A tryptophan, the only one in the target, sits at one end of the binding site, beside strands whose backbones offer hydrogen bonds to a partner. The target is a DUF2344 domain-containing protein from Planctomycetota, possibly just one domain of it.

Target sequence: MKLFERAIRRAGISVKMSEGFNPRPKIAYPLALPVGIKGIDEKLEMELCEWMQVSEIETRLKRQLPENIQITSIEPISSQVKSSVKDVTYVVKPKKGKMPEAGKTEELLSKNVINSQRKGKKLAFNIRPSINGITTNSQYIDLELKMTPEGMARPEEVLSHLGLQAGKDYEISEIVRKRVNLTSSPKAAC

The starting minibinder has 63 residues: KEEIIKILREMLKIIERLIEESAGNPELTRKFKNLYNDVKSMLLMVQEGKIDSQRQRIRITIQ

Folding the sequences together gives this model.
């Protein structure tokens, strides 16, 4: 994400700065992309200090970004709302012959609790409420995950409970975050 | 202020029609979509009372 801060600065786009001793561009990343996972629908948000045409923003940024990063849209958003993650979709391509066993997906979805241990935590995290759906075809696993008050399931956690281990049954680089769906809520009045 | 909001909303409707009519020309469609977002940004700025500050909030989607 330092890439975008540098690109914005080099493009001459006047982004609102954070307060304090070391001001930085206030760029919001509603959901950070984990290392190694490819994202094709990632979002970032910012507030400009001066109005600028969408086409000019796009043109200036494209010149400062690597070829493999493409801007697909720039949309105005209300300053009266707070953006948060509603749900995401991951697509995973396991290694040949490593799809989940028949019935495993249905078995997992039938559970009320699916506990996953997270590093540095004493209590396991229940990922079941975060799982909207798991669908498979002959080559791919589609994971629909939603944000809950307790957090969001990670793709690796769901895959582990399906019997798949990173490095053995799939590579992290074969996980694609295909969709990031945001929701908006009014900013709190005092 | 309300008159300006009405005008901007009418402009958005017109641009939506231009987007639909340009479906056979992707480059022209892209230009009309950018224009739509510029006018939408102006509308939000007027509605939220931010003309004096000229502040603009945007969301960028990347692939």
């Amino acid at each position: 994400m330092k890439l975008f801060e540098r690109a914005i600065r080099r493009a001459g786009i006047s982004v609102k700065m954070s307060e304090g001793f070391n001001p930085r561009p206030k760029i919001a990343y509603p959901l950070a992309l984990p290392v190694g996972i490819k994202g094709i629908d990632e979002k970032l948000e910012m507030e400009l200090c001066e109005w600028m045409q969408v086409s000019e923003i796009e043109t200036r940024l494209k010149r400062q970004l690597p070829e493999n990063i493409q801007i697909t849209s720039i949309e105005p958003i209300s300053s009266q709302v707070k953006s948060s993650v509603k749900d995401v979709t991951y697509v995973v391509k396991p290694k040949k012959g490593k799809m989940p066993e028949a019935g495993k997906t249905e078995e997992l979805l039938s559970k009320n609790v699916i506990n996953s241990q997270r590093k540095g935590k004493k209590l396991a995290f229940n990922i079941r409420p975060s799982i909207n759906g798991i669908t498979t075809n002959s080559q791919y696993i589609d994971l629909e995950l939603k944000m809950t008050p307790e957090g969001m399931a990670r793709p690796e956690e769901v895959l582990s409970h399906l019997g798949l281990q990173a490095g053995k049954d799939y590579e992290i680089s074969e996980i694609v975050r295909k969709r990031v769906n945001l929701t908006s809520s009014p900013k709190a009045a005092c | 202020k309300e008159e300006i909001i009405k005008i901007l909303r009418e402009m958005l409707k017109i641009i939506e029609r231009l987007i639909e009519e340009s479906a056979g020309n992707p480059e022209l469609t892209r230009k009309f979509k950018n224009l739509y977002n510029d006018v939408k940004s102006m509308l939000l700025m007027v509605q939220e009372g931010k003309i004096d500050s000229q502040r603009q909030r945007i969301r960028i989607t990347i692939q």

All structures and outcomes here are computed predictions, with none measured in an experiment.

The binder's second helix lies against the target's Trp51 and Pro76, while its single strand pairs with target strands on both sides. Edits are always to the binder, and three-letter names refer to the target unless marked otherwise. Each candidate is made from, and compared with, the best design so far, called the incumbent.

Q: What happens on changing aspartate 38 to asparagine and glutamine 56 to glutamate? Both original residues touch Trp51, and they hydrogen-bond to the backbones of Val54 and Met52, respectively.

A: The modelled interaction gets much weaker, and no reliable binding arrangement emerges. Glutamate cannot donate hydrogen bonds as glutamine does, which may matter, but either edit could be responsible.

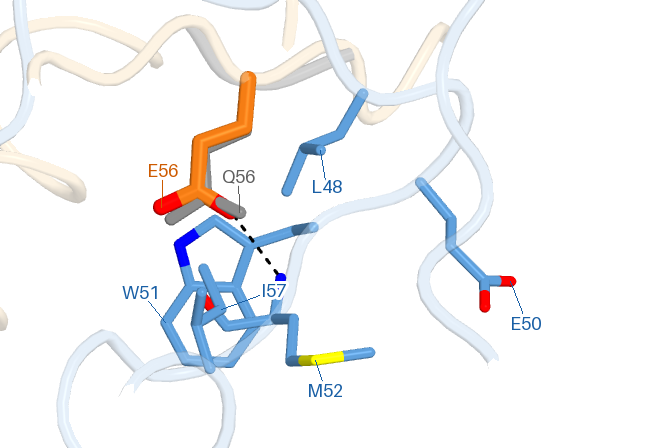
Glutamine 56 to glutamate near Trp51 and Met52, with the old side chain gray, the new one orange and target residues blue. Only one of the repeated predictions is pictured each time, with dashes for its possible hydrogen bonds; the discussion ignores those that don't recur across predictions.

Q: How about aspartate 38 to histidine, with isoleucine 58 to valine? The aspartate meets Trp51, Gln53 and Val54, while the isoleucine rests against Met46, Ile57 and Ile74.

A: This pair weakens the modelled interaction, leaving the binder's placement uncertain. Histidine's ring may crowd the helix contact, and valine offers less nonpolar surface.

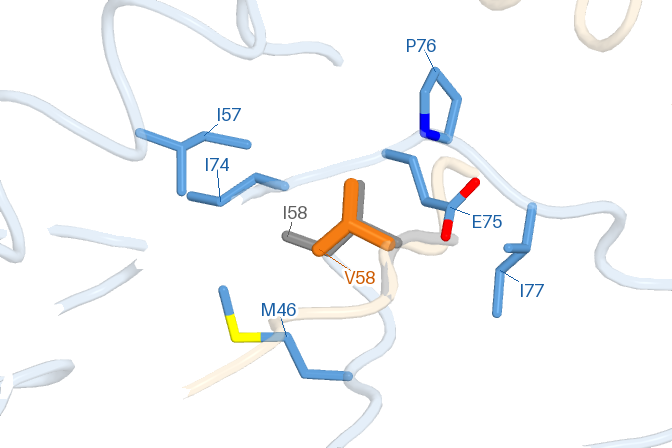
Isoleucine 58 to valine, beside Met46, Ile57 and Ile74.

Q: Suppose the edits are arginine 30 to glutamate and isoleucine 58 to leucine? The helix arginine forms a salt bridge with Glu58, and the strand isoleucine touches Met46, Ile57 and Ile74.

A: The modelled interaction gets weaker. New contacts cannot be assigned, but repulsion between the new glutamate and Glu58 is plausible. Leucine's own effect is not isolated.

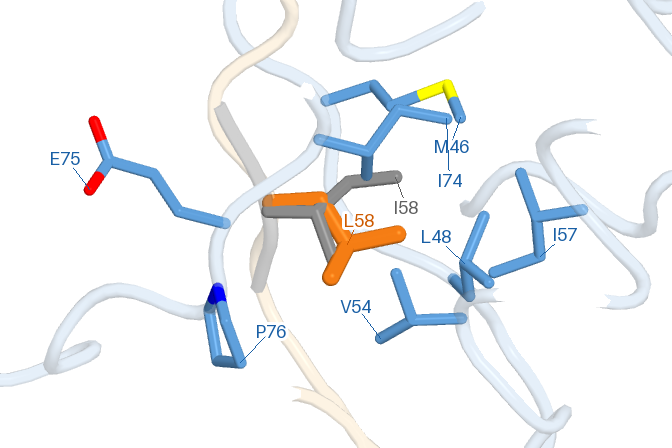
Isoleucine 58 to leucine, among Met46, Leu48 and Ile74.

Q: The binder's Met45 leans on Trp51, and its Thr61 touches Asp41 and Lys43 while hydrogen-bonding to Ser73. What follows from methionine 45 to phenylalanine and threonine 61 to serine?

A: A weaker modelled interaction follows, without a dependable pose. A rigid ring may fit Trp51 less well than flexible methionine, and serine lacks threonine's methyl group for packing.

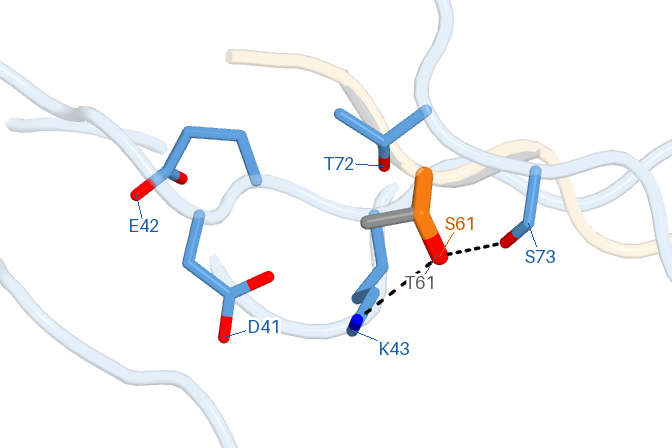
Threonine 61 to serine, near Asp41, Lys43 and Ser73.

Q: What of arginine 30 to threonine and arginine 59 to glutamine? The first arginine pairs with Glu58. The second pairs with Glu45, hydrogen-bonds to Ser83 and lies along Ile77 and Leu182.

A: The modelled interaction becomes far weaker, and the binder has no clear placement. Removing two positive partners for the target's glutamates is a likely cause.

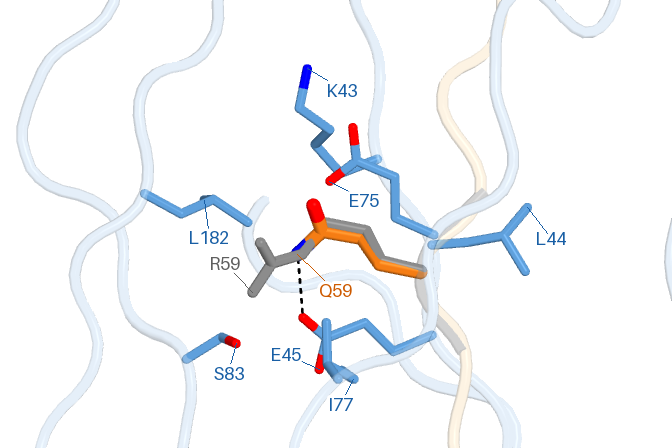
Arginine 59 to glutamine, with Glu45, Ile77, Ser83 and Leu182.

Q: The binder's Leu44 covers Pro76, Ile77 and Ser78, and its Ile62 meets Phe4 and Glu42. How do leucine 44 to alanine and isoleucine 62 to threonine fare?

A: Together they weaken the modelled interaction. The pose is unresolved, though both edits reduce nonpolar surface, and alanine may be too short to reach Pro76.

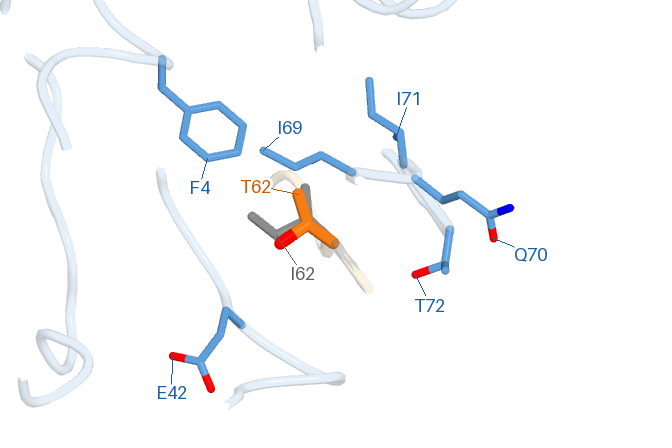
Isoleucine 62 to threonine, beside Phe4, Glu42 and Ile69.

Q: What about arginine 57 to asparagine and isoleucine 58 to threonine, neighbours on the strand? The arginine reaches Glu45 and the backbones of Ser78 and Val81, close to positive Lys187. The isoleucine touches Met46, Ile57 and Ile74.

A: The modelled interaction is essentially unchanged, so the incumbent stays. Asparagine touches Glu47, Ile77 and Ser79, threonine touches Ile74, and both keep their backbone pairing. That pairing, with less repulsion from Lys187, may cushion the lost salt bridge and packing.

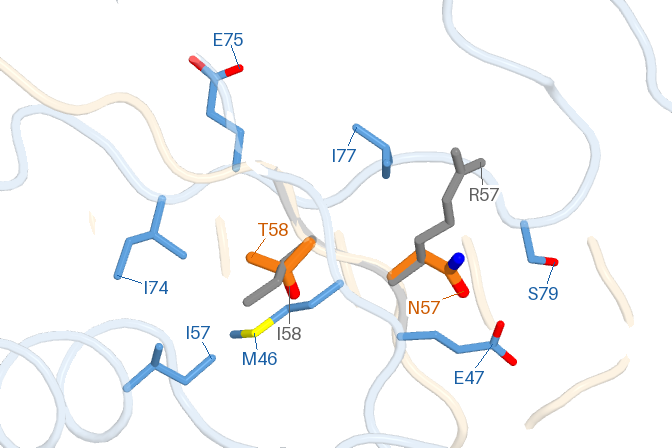
Arginine 57 to asparagine and isoleucine 58 to threonine, with Met46, Glu47, Ile74 and Ile77.

Q: On the binder's helix, Arg30 pairs with the target's Glu58, and the binder's Lys40 rests on Pro76. What comes of arginine 30 to tyrosine and lysine 40 to tyrosine?

A: The modelled interaction gets weaker. One tyrosine hydrogen-bonds to Glu58 and lies against it, while the other keeps the Pro76 contact. The salt bridge is gone, but these contacts alone do not settle the cause.

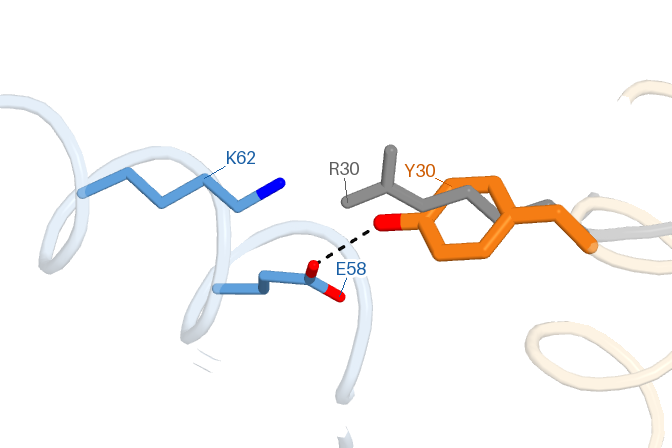
Arginine 30 to tyrosine, near Glu58 and Lys62.

Q: And methionine 42 to phenylalanine with glutamate 48 to glutamine? The methionine touches Trp51, and the glutamate hydrogen-bonds to Ser78 and Ser79, including the latter's backbone.

A: Here the modelled interaction weakens, with no trustworthy pose. Neutral glutamine may accept those hydrogen bonds less well, or phenylalanine may sit awkwardly against Trp51.

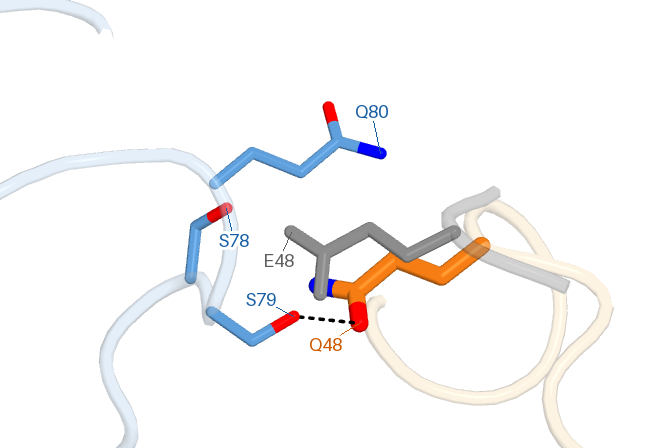
Glutamate 48 to glutamine, beside Ser78, Ser79 and Gln80.

Q: Where do arginine 30 to glutamate and glutamine 54 to tyrosine lead? The arginine bridges to Glu58, while the glutamine touches Glu50 and pairs with Trp51's backbone.

A: They lead to a much weaker modelled interaction and an uncertain placement. Repulsion from Glu58 is again plausible, perhaps compounded by tyrosine's bulk.

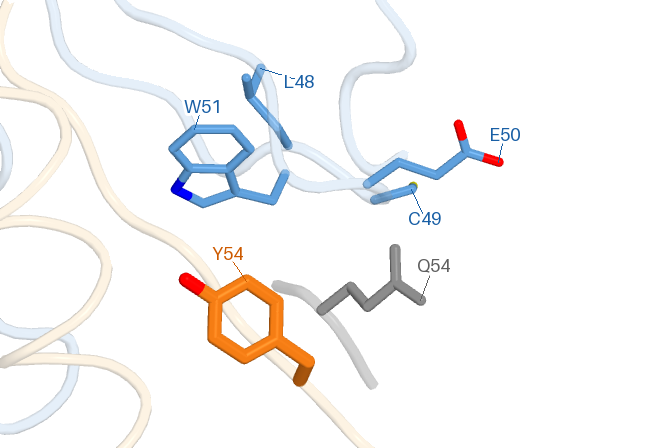
Glutamine 54 to tyrosine, laid onto the earlier design's pose near Glu50 and Trp51.

Q: The binder's Glu48 hydrogen-bonds to Ser78 and Ser79, and its Thr61 to Ser73, beside Asp41. What is the effect of glutamate 48 to threonine and threonine 61 to aspartate?

A: The modelled interaction weakens sharply, and no contacts can be trusted. Threonine may fall short of the two serines, while aspartate would bring negative charge close to Asp41.

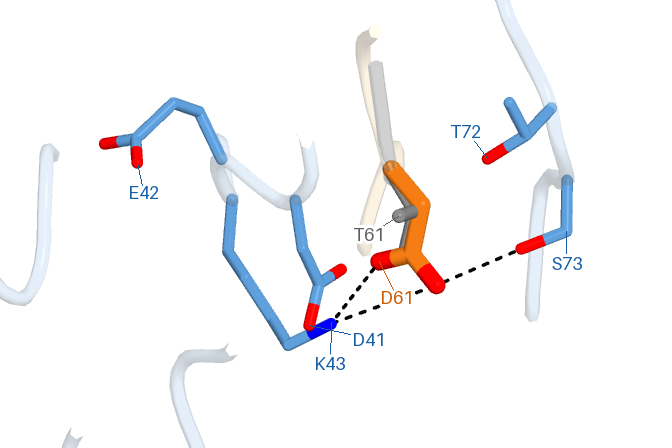
Threonine 61 to aspartate, near Asp41, Lys43 and Ser73.

Q: How about aspartate 38 to serine and glutamine 63 to asparagine? The aspartate touches Trp51, Gln53 and Val54, and the terminal glutamine touches Ile40 and pairs with Gln70's backbone.

A: The modelled interaction gets stronger, and both edits enter the incumbent. Serine keeps the Trp51 contact and the hydrogen bond to Val54's backbone, and asparagine keeps glutamine's contacts. The binder's Asn34 gains a hydrogen bond to Glu58, while its Lys50 loses one to Ser79. A small, neutral serine may seat the helix better, though neither edit is tested alone.

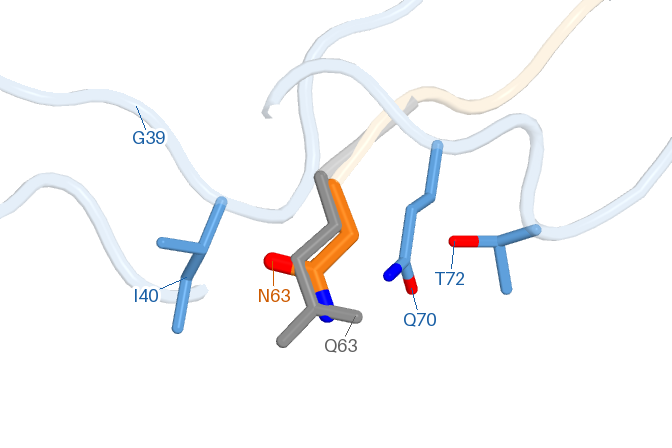
Glutamine 63 to asparagine, beside Ile40 and Gln70.

Q: In this incumbent, the binder's Met45 touches Trp51, and its Ile62 touches Phe4 and Leu44. What happens with methionine 45 to proline and isoleucine 62 to methionine?

A: A far weaker modelled interaction results. Proline only grazes Trp51, and the new methionine keeps Phe4 but loses Leu44 and the backbone bond to Asp41. Proline, lacking a backbone amide hydrogen, probably also disturbs the helix.

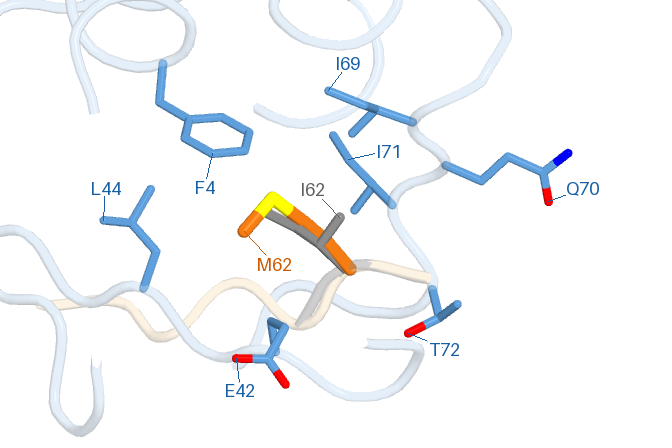
Isoleucine 62 to methionine, with Phe4, Glu42 and Leu44.

Q: Suppose the edits are glutamine 54 to asparagine and arginine 59 to glutamate? The glutamine meets Glu50 and Trp51, and the arginine bonds to Glu45 and Ser83.

A: The modelled interaction gets weaker. Asparagine makes only glancing contact, while glutamate keeps its backbone pairing but loses both side-chain bonds. Sitting near Glu45 and Glu75, it is probably repelled.

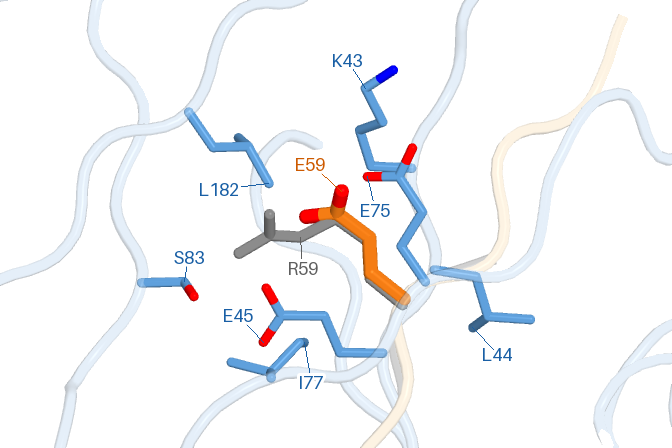
Arginine 59 to glutamate, near Glu45, Glu75 and Ser83.

Q: What of leucine 44 to methionine and glutamine 54 to glutamate? The leucine rests on Pro76 and Ile77, and the glutamine on Glu50.

A: This candidate weakens the modelled interaction. Methionine preserves leucine's contacts, and glutamate still pairs with Trp51's backbone but no longer touches Glu50, possibly because their charges repel.

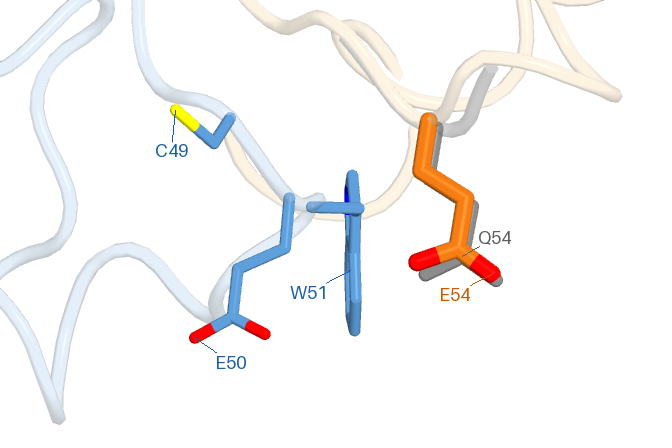
Glutamine 54 to glutamate, beside Cys49, Glu50 and Trp51.

Q: The binder's Thr61 now hydrogen-bonds to Lys43 and Ser73, and its Asn63 touches Ile40. How do threonine 61 to alanine and asparagine 63 to aspartate fare?

A: The modelled interaction comes out weaker. Backbone pairing survives, but alanine loses both side-chain hydrogen bonds and aspartate leaves Ile40. Either loss could contribute.

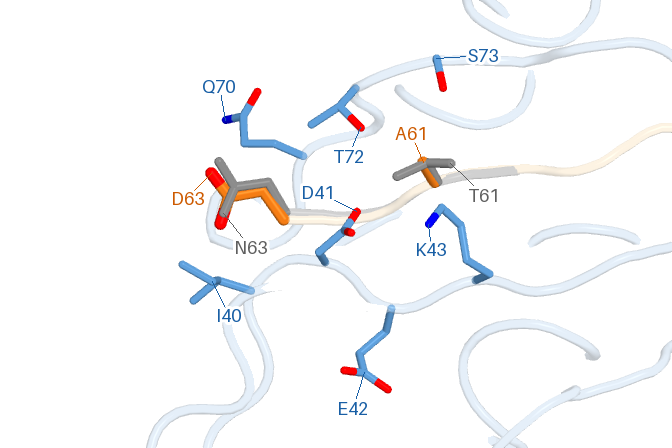
Threonine 61 to alanine and asparagine 63 to aspartate, with Ile40, Lys43 and Ser73.

Q: What follows from isoleucine 58 to leucine with isoleucine 62 to threonine? The first isoleucine touches Met46, Ile57 and Ile74, and the second Phe4 and Leu44.

A: The modelled interaction strengthens, making this candidate the incumbent. Leucine reaches Leu48, Ile74 and Pro76, threonine touches Phe4 and Ile69, and backbone pairing holds. The redistributed packing may fit better. Both edits appear earlier in losing candidates, so their partner edits or the surrounding sequence probably matter.

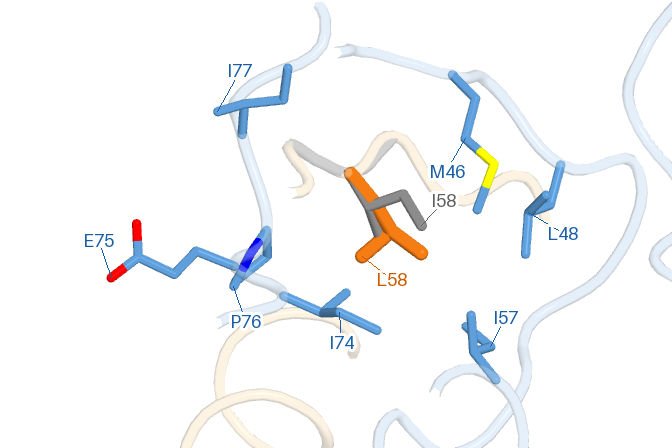
Isoleucine 58 to leucine, among Met46, Leu48, Ile74 and Pro76.

Q: How about arginine 30 to histidine and isoleucine 60 to serine? The arginine bonds to Glu58 and Ile71's backbone, and the isoleucine nestles against Leu44, Met46 and Ile74.

A: The modelled interaction gets stronger, and both edits are kept. Histidine touches and hydrogen-bonds to Glu58. Serine pairs with the backbone of Glu42 instead of Leu44, because the binder's strand slides by two residues. The binder's Leu58 now fills the vacated hydrophobic site, its Asp52 gains a salt bridge with Lys16, and its Ser53 hydrogen-bonds to Glu47.

Side chains alternate faces along a strand, so a two-residue slide preserves their direction. Serine may encourage the slide by suiting the old nonpolar site poorly, though the two edits' effects are not separated.

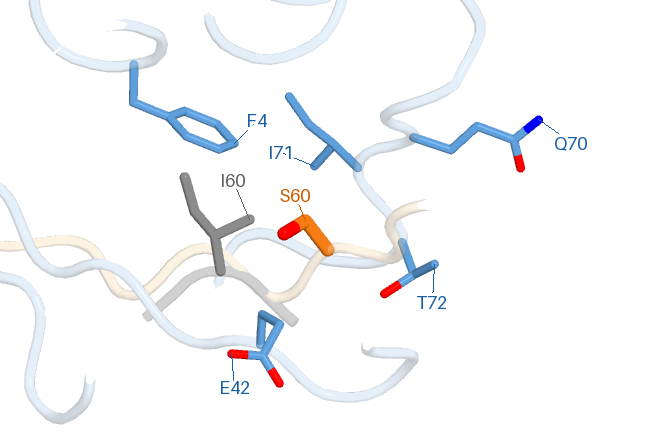
Isoleucine 60 to serine near Phe4 and Glu42, with the earlier binder laid onto this candidate's pose.

That candidate is the best overall, with a confidently predicted interface and a far stronger modelled interaction than the start. It carries the binder substitutions His30, Ser38, Leu58, Ser60, Thr62 and Asn63.

Final sequence: KEEIIKILREMLKIIERLIEESAGNPELTHKFKNLYNSVKSMLLMVQEGKIDSQRQRLRSTTN

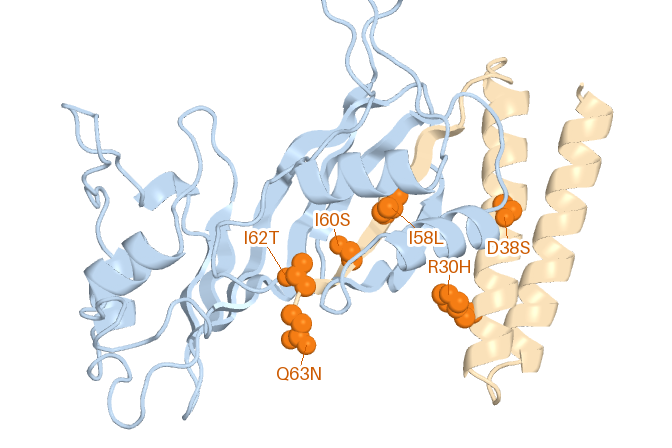
The whole final complex, with the target pale blue, the binder pale orange and side chains that differ from the start as orange spheres.

The predictions favor a strand paired on both edges, with side chains matched to the target sites they end up facing. In the final alignment, binder position 58 supplies a hydrophobic side chain for Phe4, Leu44, Met46 and Ile74. Arginines at 55 and 57 pair with Glu45, another at 59 pairs with Asp41, and aspartate at 52 meets Lys16.

On the binder's helix, they favor methionines at 42 and 45 against Trp51, leucine at 44 over Pro76, a small hydrogen-bonding residue at 38, glutamate at 48 for Ser78 and Ser79, and hydrogen-bond donors at 30 and 34 for Glu58. Because every edit comes paired, these preferences are inferences. The predictions argue against proline in this helix, bulky rings beside Trp51, and new negative charges facing Asp41, Glu45, Glu50 or Glu58.